The target is desulfoferrodoxin from Clostridia, a non-heme iron protein that detoxifies superoxide. The site addressed here is a surface of beta strands, flanked by loops and a short helical stretch, and the binder is a nanobody.

Target sequence: MVSFYRCELCGNIVGLIKNGGGQLVCCGKHMTKLDANSTDAAQEKHVPLAERKDDKIYVKVGSAEHPMADEHYIEWIAVVTEKGTERVSLSPGEKPEAVFVDKGKATVYAYCNLHGLWKIEI

Starting nanobody sequence: EVQLVESGGGLVQPGGSLTLSCAASGFTKSDAIMAWYRQAPGKKRELVAYISLSGDTYYMKSVKGRFTISRDNAKNSVYLQMNSLRAEDTAVYYCAATWMDSDDKYWGQGTLVTVSS

Backbone model:
Amino acid sequence: MVSFYRCELCGNIVGLIKNGGGQLVCCGKHMTKLDANSTDAAQEKHVPLAERKDDKIYVKVGSAEHPMADEHYIEWIAVVTEKGTERVSLSPGEKPEAVFVDKGKATVYAYCNLHGLWKIEI
Amino acid sequence: EVQLVESGGGLVQPGGSLTLSCAASGFTKSDAIMAWYRQAPGKKRELVAYISLSGDTYYMKSVKGRFTISRDNAKNSVYLQMNSLRAEDTAVYYCAATWMDSDDKYWGQGTLVTVSS
């Protein structure tokens, strides 16, 4: 399992692979644990749309397409399973989509640079 | 032509239950992702729940644990079981269909749910 943290000063995002009980610090301050689906923003543009087909997980963000502009875009999509994590980085101008190998029960994440972390469990 | 027809809306007291139904026809692709949206007066339409063809579901935070989305692929039907209804659940509920490999999205006409004591 992976938890995501962000430095509110510099914007660093880290994935915590193993929780050993310590505190994460960046820029002299505790990093913020990202809580998915907690931002007051349009769910239809942010909650990942995911479908299993032919041993793959197809993802697009979201049921209404999210903007992919320089100032407002989906930075990455990730799939977390018991067997590991896969992450696809996206740039402005790309479609907010990704395809993953289906390795079983998964949490699909999407990260918006303005509206934070979003997820669906599949 | 794709058609989505909602039914099952009505007036219900707080704490009550309703089941919404959505009958779908005219699909040229069988792999639609089905969803319920709602729109309260003066508010934007919001996603309530969706269900994929494989049966994976999403629920908005305020309805999780109270609402259940389901589908019957043989009947091309989607349902929303709404339990423990609250006044803030008052809205027009819309059925929607979309596909992973297309930007097409189809909407029903909506069914009104009013939760009032």

Residues are numbered sequentially along each chain, not by an antibody scheme. The target's strands contribute L49 to K53, Y58 to K60 and I120 to I122, a mixture of hydrophobic and charged side chains. Around them lie its helical Q43 and E44 and its loop residues N37, V47, P48 and S63 to E65.

All structures and outcomes below are computed, by predicting each complex and assessing its interface, and none is measured. Each step makes one replacement in the best design so far, called the reference, and compares the two.

## Step 1: Y50I

Binder Y50, in CDR2, hydrogen bonds to the backbone of target P48 and A50 and lies against target L49 and I120. With isoleucine in its place, computed binding goes down sharply, and the starting design remains the reference. The variant cannot be placed on the target with confidence, so there are no new contacts to inspect. A short, branched side chain probably supplies neither the reach of the ring nor the bonds of its hydroxyl.

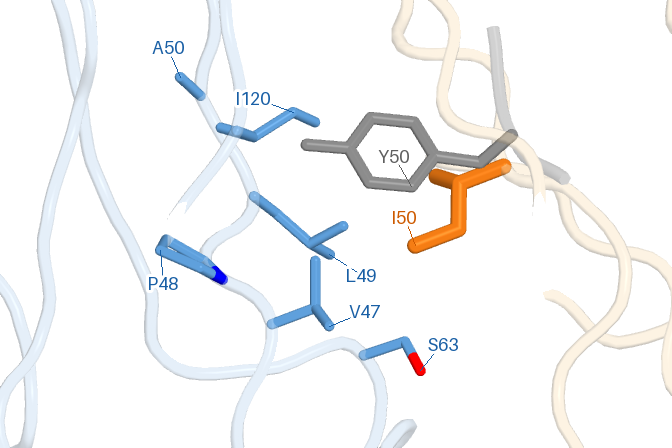
Y50I is shown near target P48, L49, A50 and I120, with the old side chain gray, the new one orange and target residues blue. Each close-up shows one of several predicted models, with close polar atoms joined by dashes; the discussion ignores those that don't recur across predictions.

## Step 2: L53S

Binder L53, also in CDR2, hydrogen bonds through its backbone to target E51. Replacing it with serine is predicted to be beneficial, and this variant becomes the reference. S53 keeps the backbone bond and adds one from its hydroxyl to the same glutamate, a plausible source of the gain.

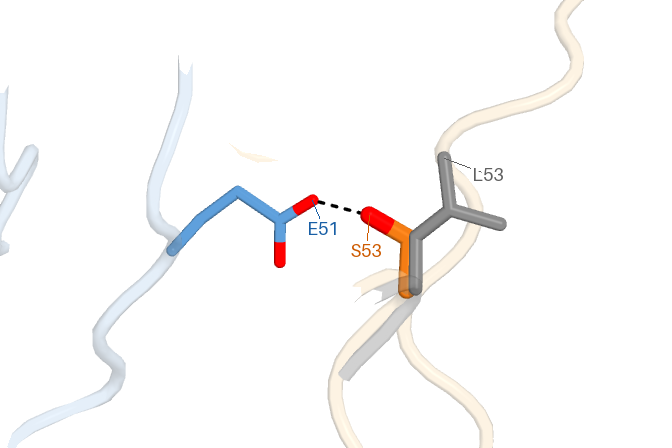
L53S is shown beside target E51.

## Step 3: S53Y

The new serine, which engages target E51 through both backbone and side chain, now becomes tyrosine. Computed binding goes up, and Y53 is carried forward. Position 53 retains only its backbone bond, but the neighbouring binder S54 now bonds to E51 through its own backbone and side chain. The benefit may therefore be indirect, with tyrosine favoring a loop arrangement that presents S54 to the target.

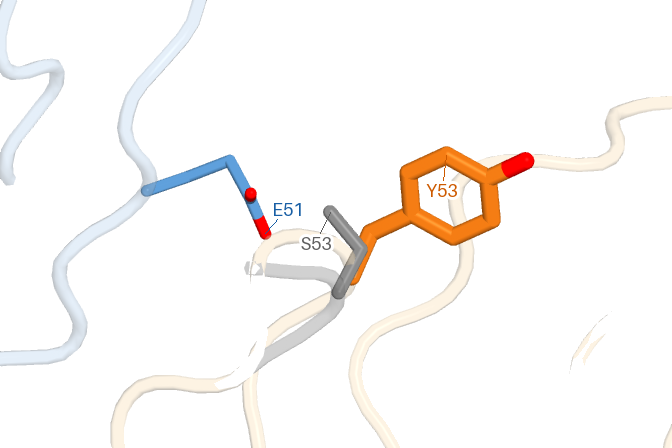
S53Y appears next to target E51.

## Step 4: Y58Q

Binder Y58, in CDR2, hydrogen bonds to target Q43 and rests on target V47 and I120. The glutamine variant is predicted to bind much more weakly and is set aside. Q58 still touches I120 and finds the backbone of target E121, but the Q43 and V47 contacts disappear, as does that between binder L47 and target E44. A new hydrogen bond apparently cannot make up for a ring covering hydrophobic surface.

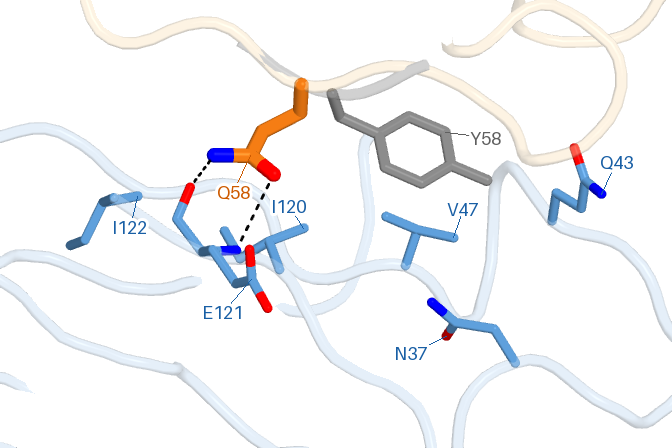
Y58Q is drawn with target Q43, V47, I120 and E121.

## Step 5: S52R

Binder S52, in CDR2, only grazes target A50 and E51. Arginine here is predicted to be strongly deleterious, so serine stays. No reliable model of the complex emerges. The likely problem is space: a residue that makes little contact can still occupy a spot too tight for a long, charged side chain.

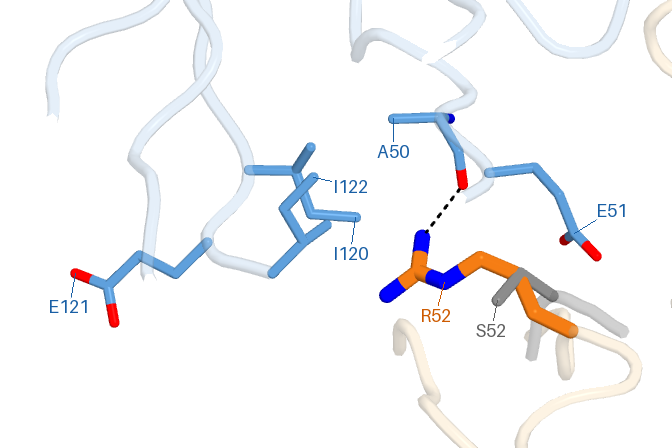
S52R is shown with target A50, E51 and I120 to I122.

## Step 6: Y53D

Aspartate replaces binder Y53, whose backbone bonds to target E51. Computed binding goes down, and the reference keeps its tyrosine. The backbone bond survives, but D53 brings a negative charge close to E51, and binder S54 loses its side-chain bond to that glutamate. Repulsion and the lost bond probably outweigh a new salt bridge between binder D31 and target K53.

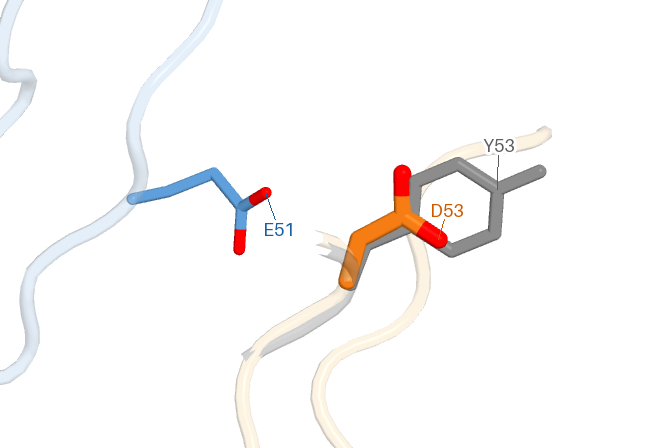
Y53D is seen alongside target E51.

## Step 7: Y58L

Leucine takes the place of binder Y58, which bonds to target Q43 and covers target V47 and I120. The result is a large fall in computed binding, and the reference is unchanged. The prediction settles on no dependable arrangement, which leaves the reason uncertain. It suggests that hydrophobic character alone is not enough here, and that the flat shape of the ring matters.

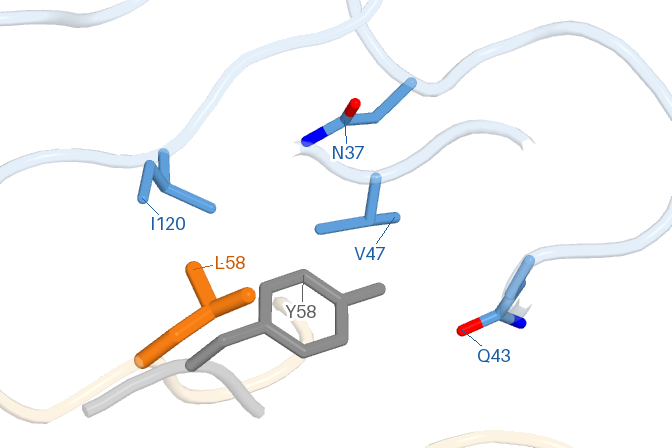
Y58L is drawn among target N37, Q43, V47 and I120.

## Step 8: M100R

Binder M100, in CDR3, nestles against the target strands at L49 to E51 and Y58 to K60. With arginine there, the nanobody is predicted to bind far more weakly, and methionine is retained. The modelled complex is too uncertain to give contacts. Arginine's broad, rigid guanidinium group may be hard to accommodate where the slender methionine lies.

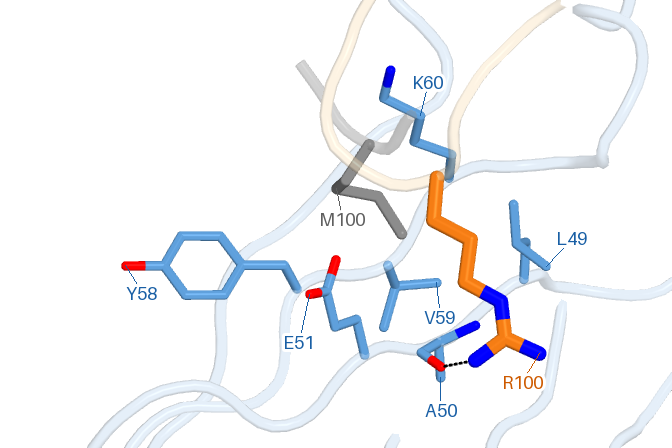
M100R is shown against target L49 to E51 and Y58 to K60.

## Step 9: Y58F

This replacement removes only the hydroxyl of binder Y58, the group that bonds to target Q43 while the ring meets target V47 and I120. It is predicted to be deleterious and is not kept. F58 preserves the hydrophobic contacts, but Q43 loses its bonds both to this position and to the backbone of binder L47. Binder D31 gains a salt bridge to target K53.

The loss is smaller than with glutamine or leucine, which suggests that the ring does much of the work and the hydroxyl adds to it.

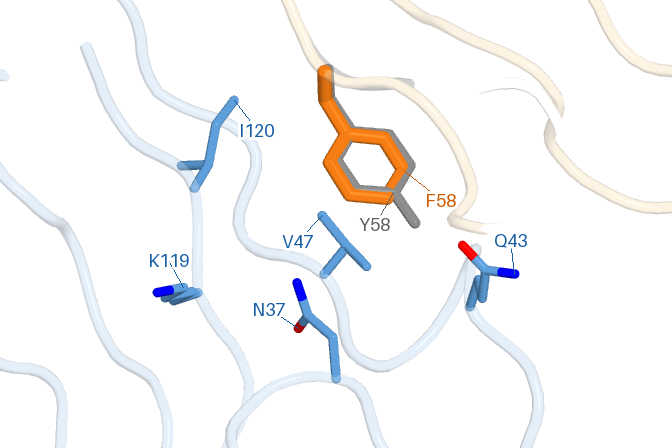
Y58F appears with target Q43, V47 and I120.

## Step 10: D31I

Binder D31, in CDR1, makes only marginal contact with target K53 in the reference. Changing it to isoleucine sends computed binding steeply down, so aspartate stays. I31 lies against K53, and the contacts do not explain so large a loss. One possibility is that the negative charge attracts the lysine even without a salt bridge.

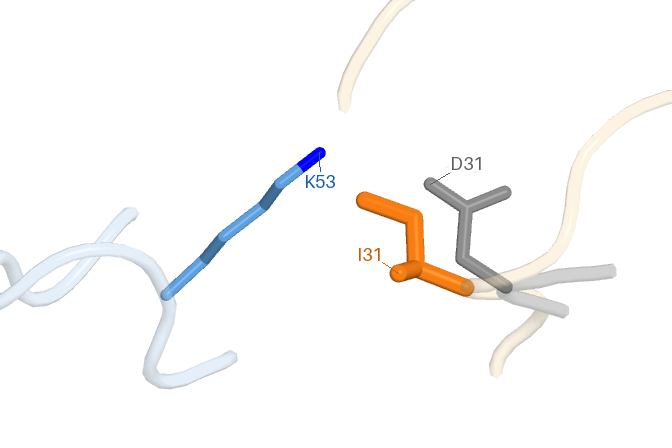
D31I is shown beside target K53.

## Step 11: S102I

Binder S102, in CDR3, bonds through its backbone to target K60. Isoleucine here is predicted to be neutral, and the reference remains as it is. I102 loses the bond and only brushes K60, so that bond seems to contribute little, or its loss is offset in a way the contacts do not show.

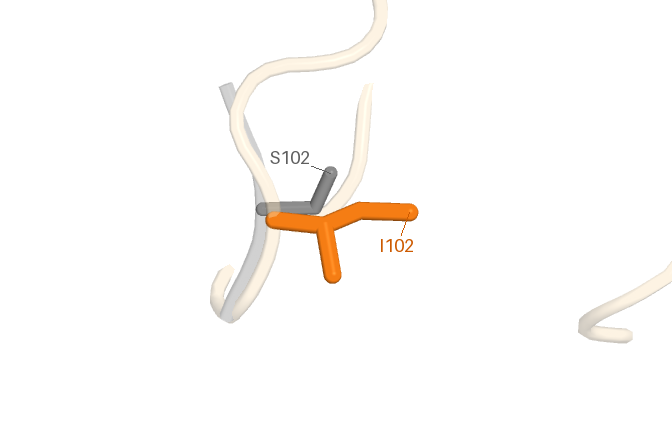
S102I is shown with no target residue near enough to be drawn.

## Step 12: Y58I

Binder Y58, the partner of target Q43, V47 and I120, is changed to isoleucine. Predicted binding is much weaker, and the variant is dropped. Of those partners, I58 keeps only I120. Binder L47 shifts from target E44 to target V47, and binder M100 loses touch with target A50.

Salt bridges appear from binder K44 to target D40 and from binder K64 to target E121. As with glutamine, new polar contacts do not seem to compensate for the missing ring.

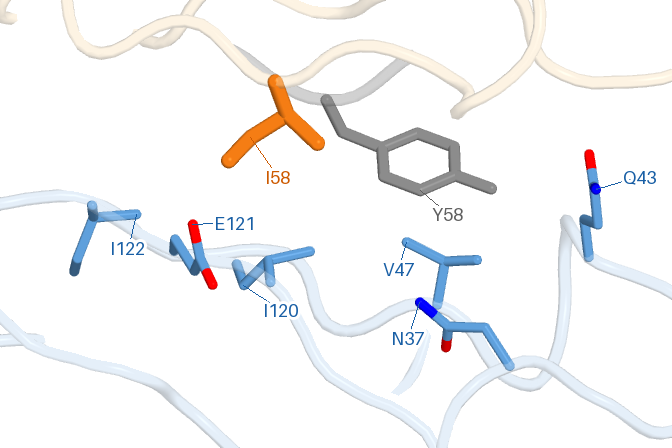
Y58I is drawn with target Q43, V47, I120 and E121.

## Step 13: D56I

Binder D56, in CDR2, forms a salt bridge with target R52 and touches target I122. The isoleucine variant is predicted to bind more tightly and becomes the reference. I56 gives up the salt bridge but fits against target A50, E51 and I122. Binder S52 also gains a hydrogen bond to target E51, and binder S54 gains one to the backbone of target R52.

A compact hydrophobic side chain probably seats the loop more closely on the strand. That can be worth more than a surface salt bridge, whose partners are well solvated by water when apart.

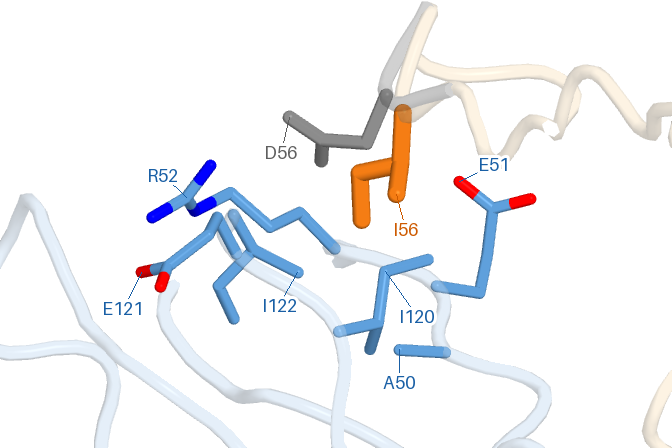
D56I is shown among target A50, E51, R52 and I122.

## Step 14: I56R

Arginine now replaces binder I56, which sits against target A50, E51 and I122. Computed binding drops a long way, and isoleucine is kept. The variant has no trustworthy placement on the target. Arginine would add bulk and bring a positive charge near target R52, either of which could unseat the loop.

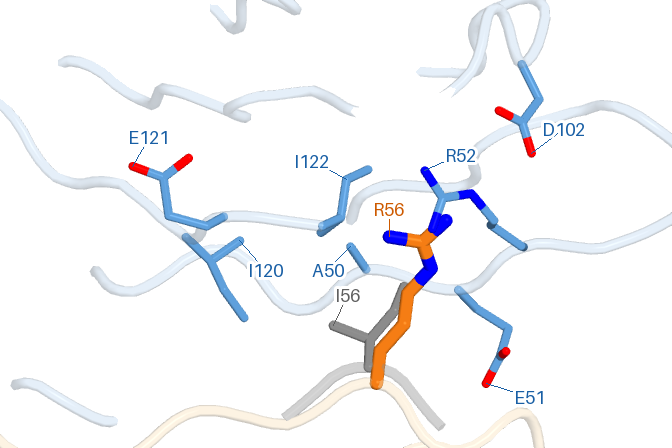
I56R is laid onto the earlier design's pose, near target A50, E51, R52 and I122.

## Step 15: Y50M

Binder Y50, bonded to the backbone of target P48 and A50 and in contact with target L49 and I120, becomes methionine. The nanobody is predicted to bind more weakly, so tyrosine stays. M50 retains only the L49 contact. Binder L47 and Y58 gain packing against target Q43, while binder M100 loses target A50 and binder K105 loses a bond to the backbone of target S63.

Flexible methionine may fill the space better than isoleucine does, but neither can reproduce tyrosine's hydrogen bonds.

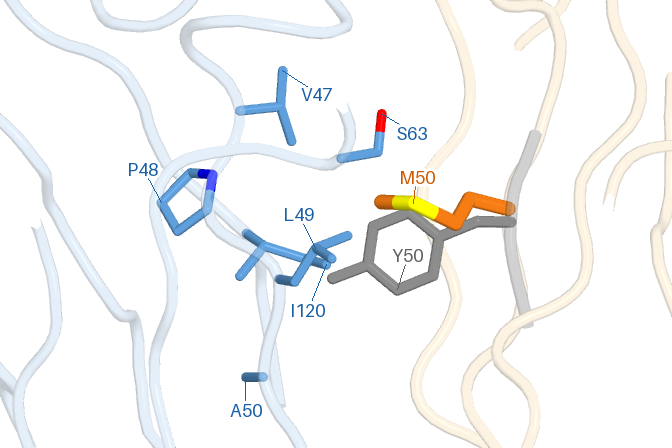
Y50M appears with target P48, L49, A50 and I120.

## Step 16: M100K

Lysine replaces binder M100, which lies across target L49 to E51 and Y58 to K60. Computed binding is essentially unchanged, and the reference keeps methionine. K100 runs along target E51, K53 and Y58, with its charge close to that of K53. Binder D103 comes near the like-charged target E97, and binder L47 loses its backbone bond to target Q43.

These contacts do not readily explain the tolerance. Since lysine is accepted where arginine is not, the shape of the side chain probably matters more than its charge.

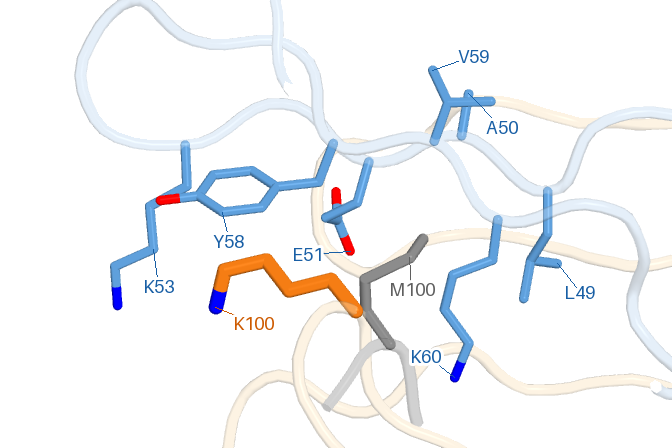
M100K is drawn with target E51, K53, Y58 and K60.

## Step 17: S52G

In the current reference, binder S52 hydrogen bonds to target E51. Removing its side chain with glycine is predicted to be deleterious, and serine is retained. G52 hardly reaches E51, although binder I33 now touches that residue. The lost bond, and perhaps a more flexible loop, would account for the decline. Together with the arginine result, this points to a small polar residue at this position.

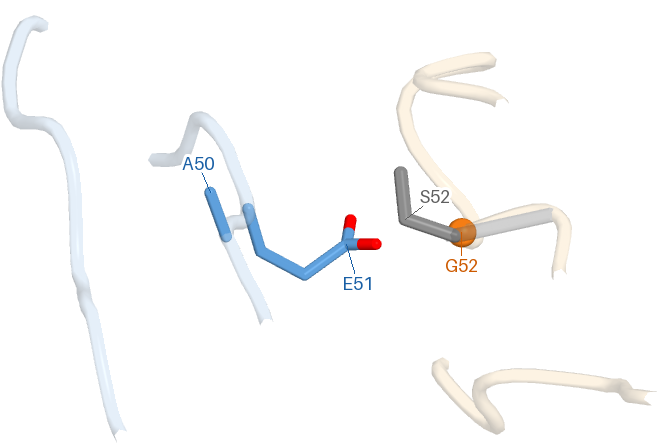
S52G is shown beside target A50 and E51.

## The best design and what the target favors

The best design of the series is the reference from step 13. It differs from the start by L53Y/D56I and is predicted to bind far more tightly, with a confidently modelled interface.

Final sequence: EVQLVESGGGLVQPGGSLTLSCAASGFTKSDAIMAWYRQAPGKKRELVAYISYSGITYYMKSVKGRFTISRDNAKNSVYLQMNSLRAEDTAVYYCAATWMDSDDKYWGQGTLVTVSS

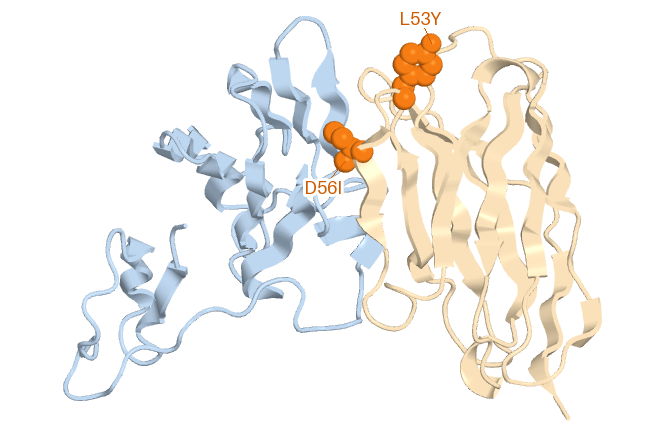
The whole final complex is shown with the target pale blue, the binder pale orange and the changed side chains, Y53 and I56, as orange spheres.

The predictions favor an interface built on CDR2 and anchored by binder Y50 and Y58. Their rings cover target V47, L49 and I120, while their hydroxyls bond to the target backbone and Q43. Every replacement tried at either position lowers computed binding, even phenylalanine at 58.

Between these tyrosines, the models favor a loop that surrounds target E51 with hydrogen bonds. In the binder this means a small hydroxyl-bearing residue at 52, tyrosine at 53 and a compact hydrophobic residue at 56. Binder S54 takes part in this network, and framework Y37 and L47 contact the target's helix, but none of these is varied here.

Outside CDR2, the predictions favor keeping binder D31 near target K53 and a slender, flexible side chain at binder position 100, either methionine or lysine, while position 102 tolerates isoleucine. They argue against arginine at binder positions 52, 56 or 100, glycine at 52, a negative charge at 53 beside target E51, and giving up either anchoring ring for new contacts elsewhere.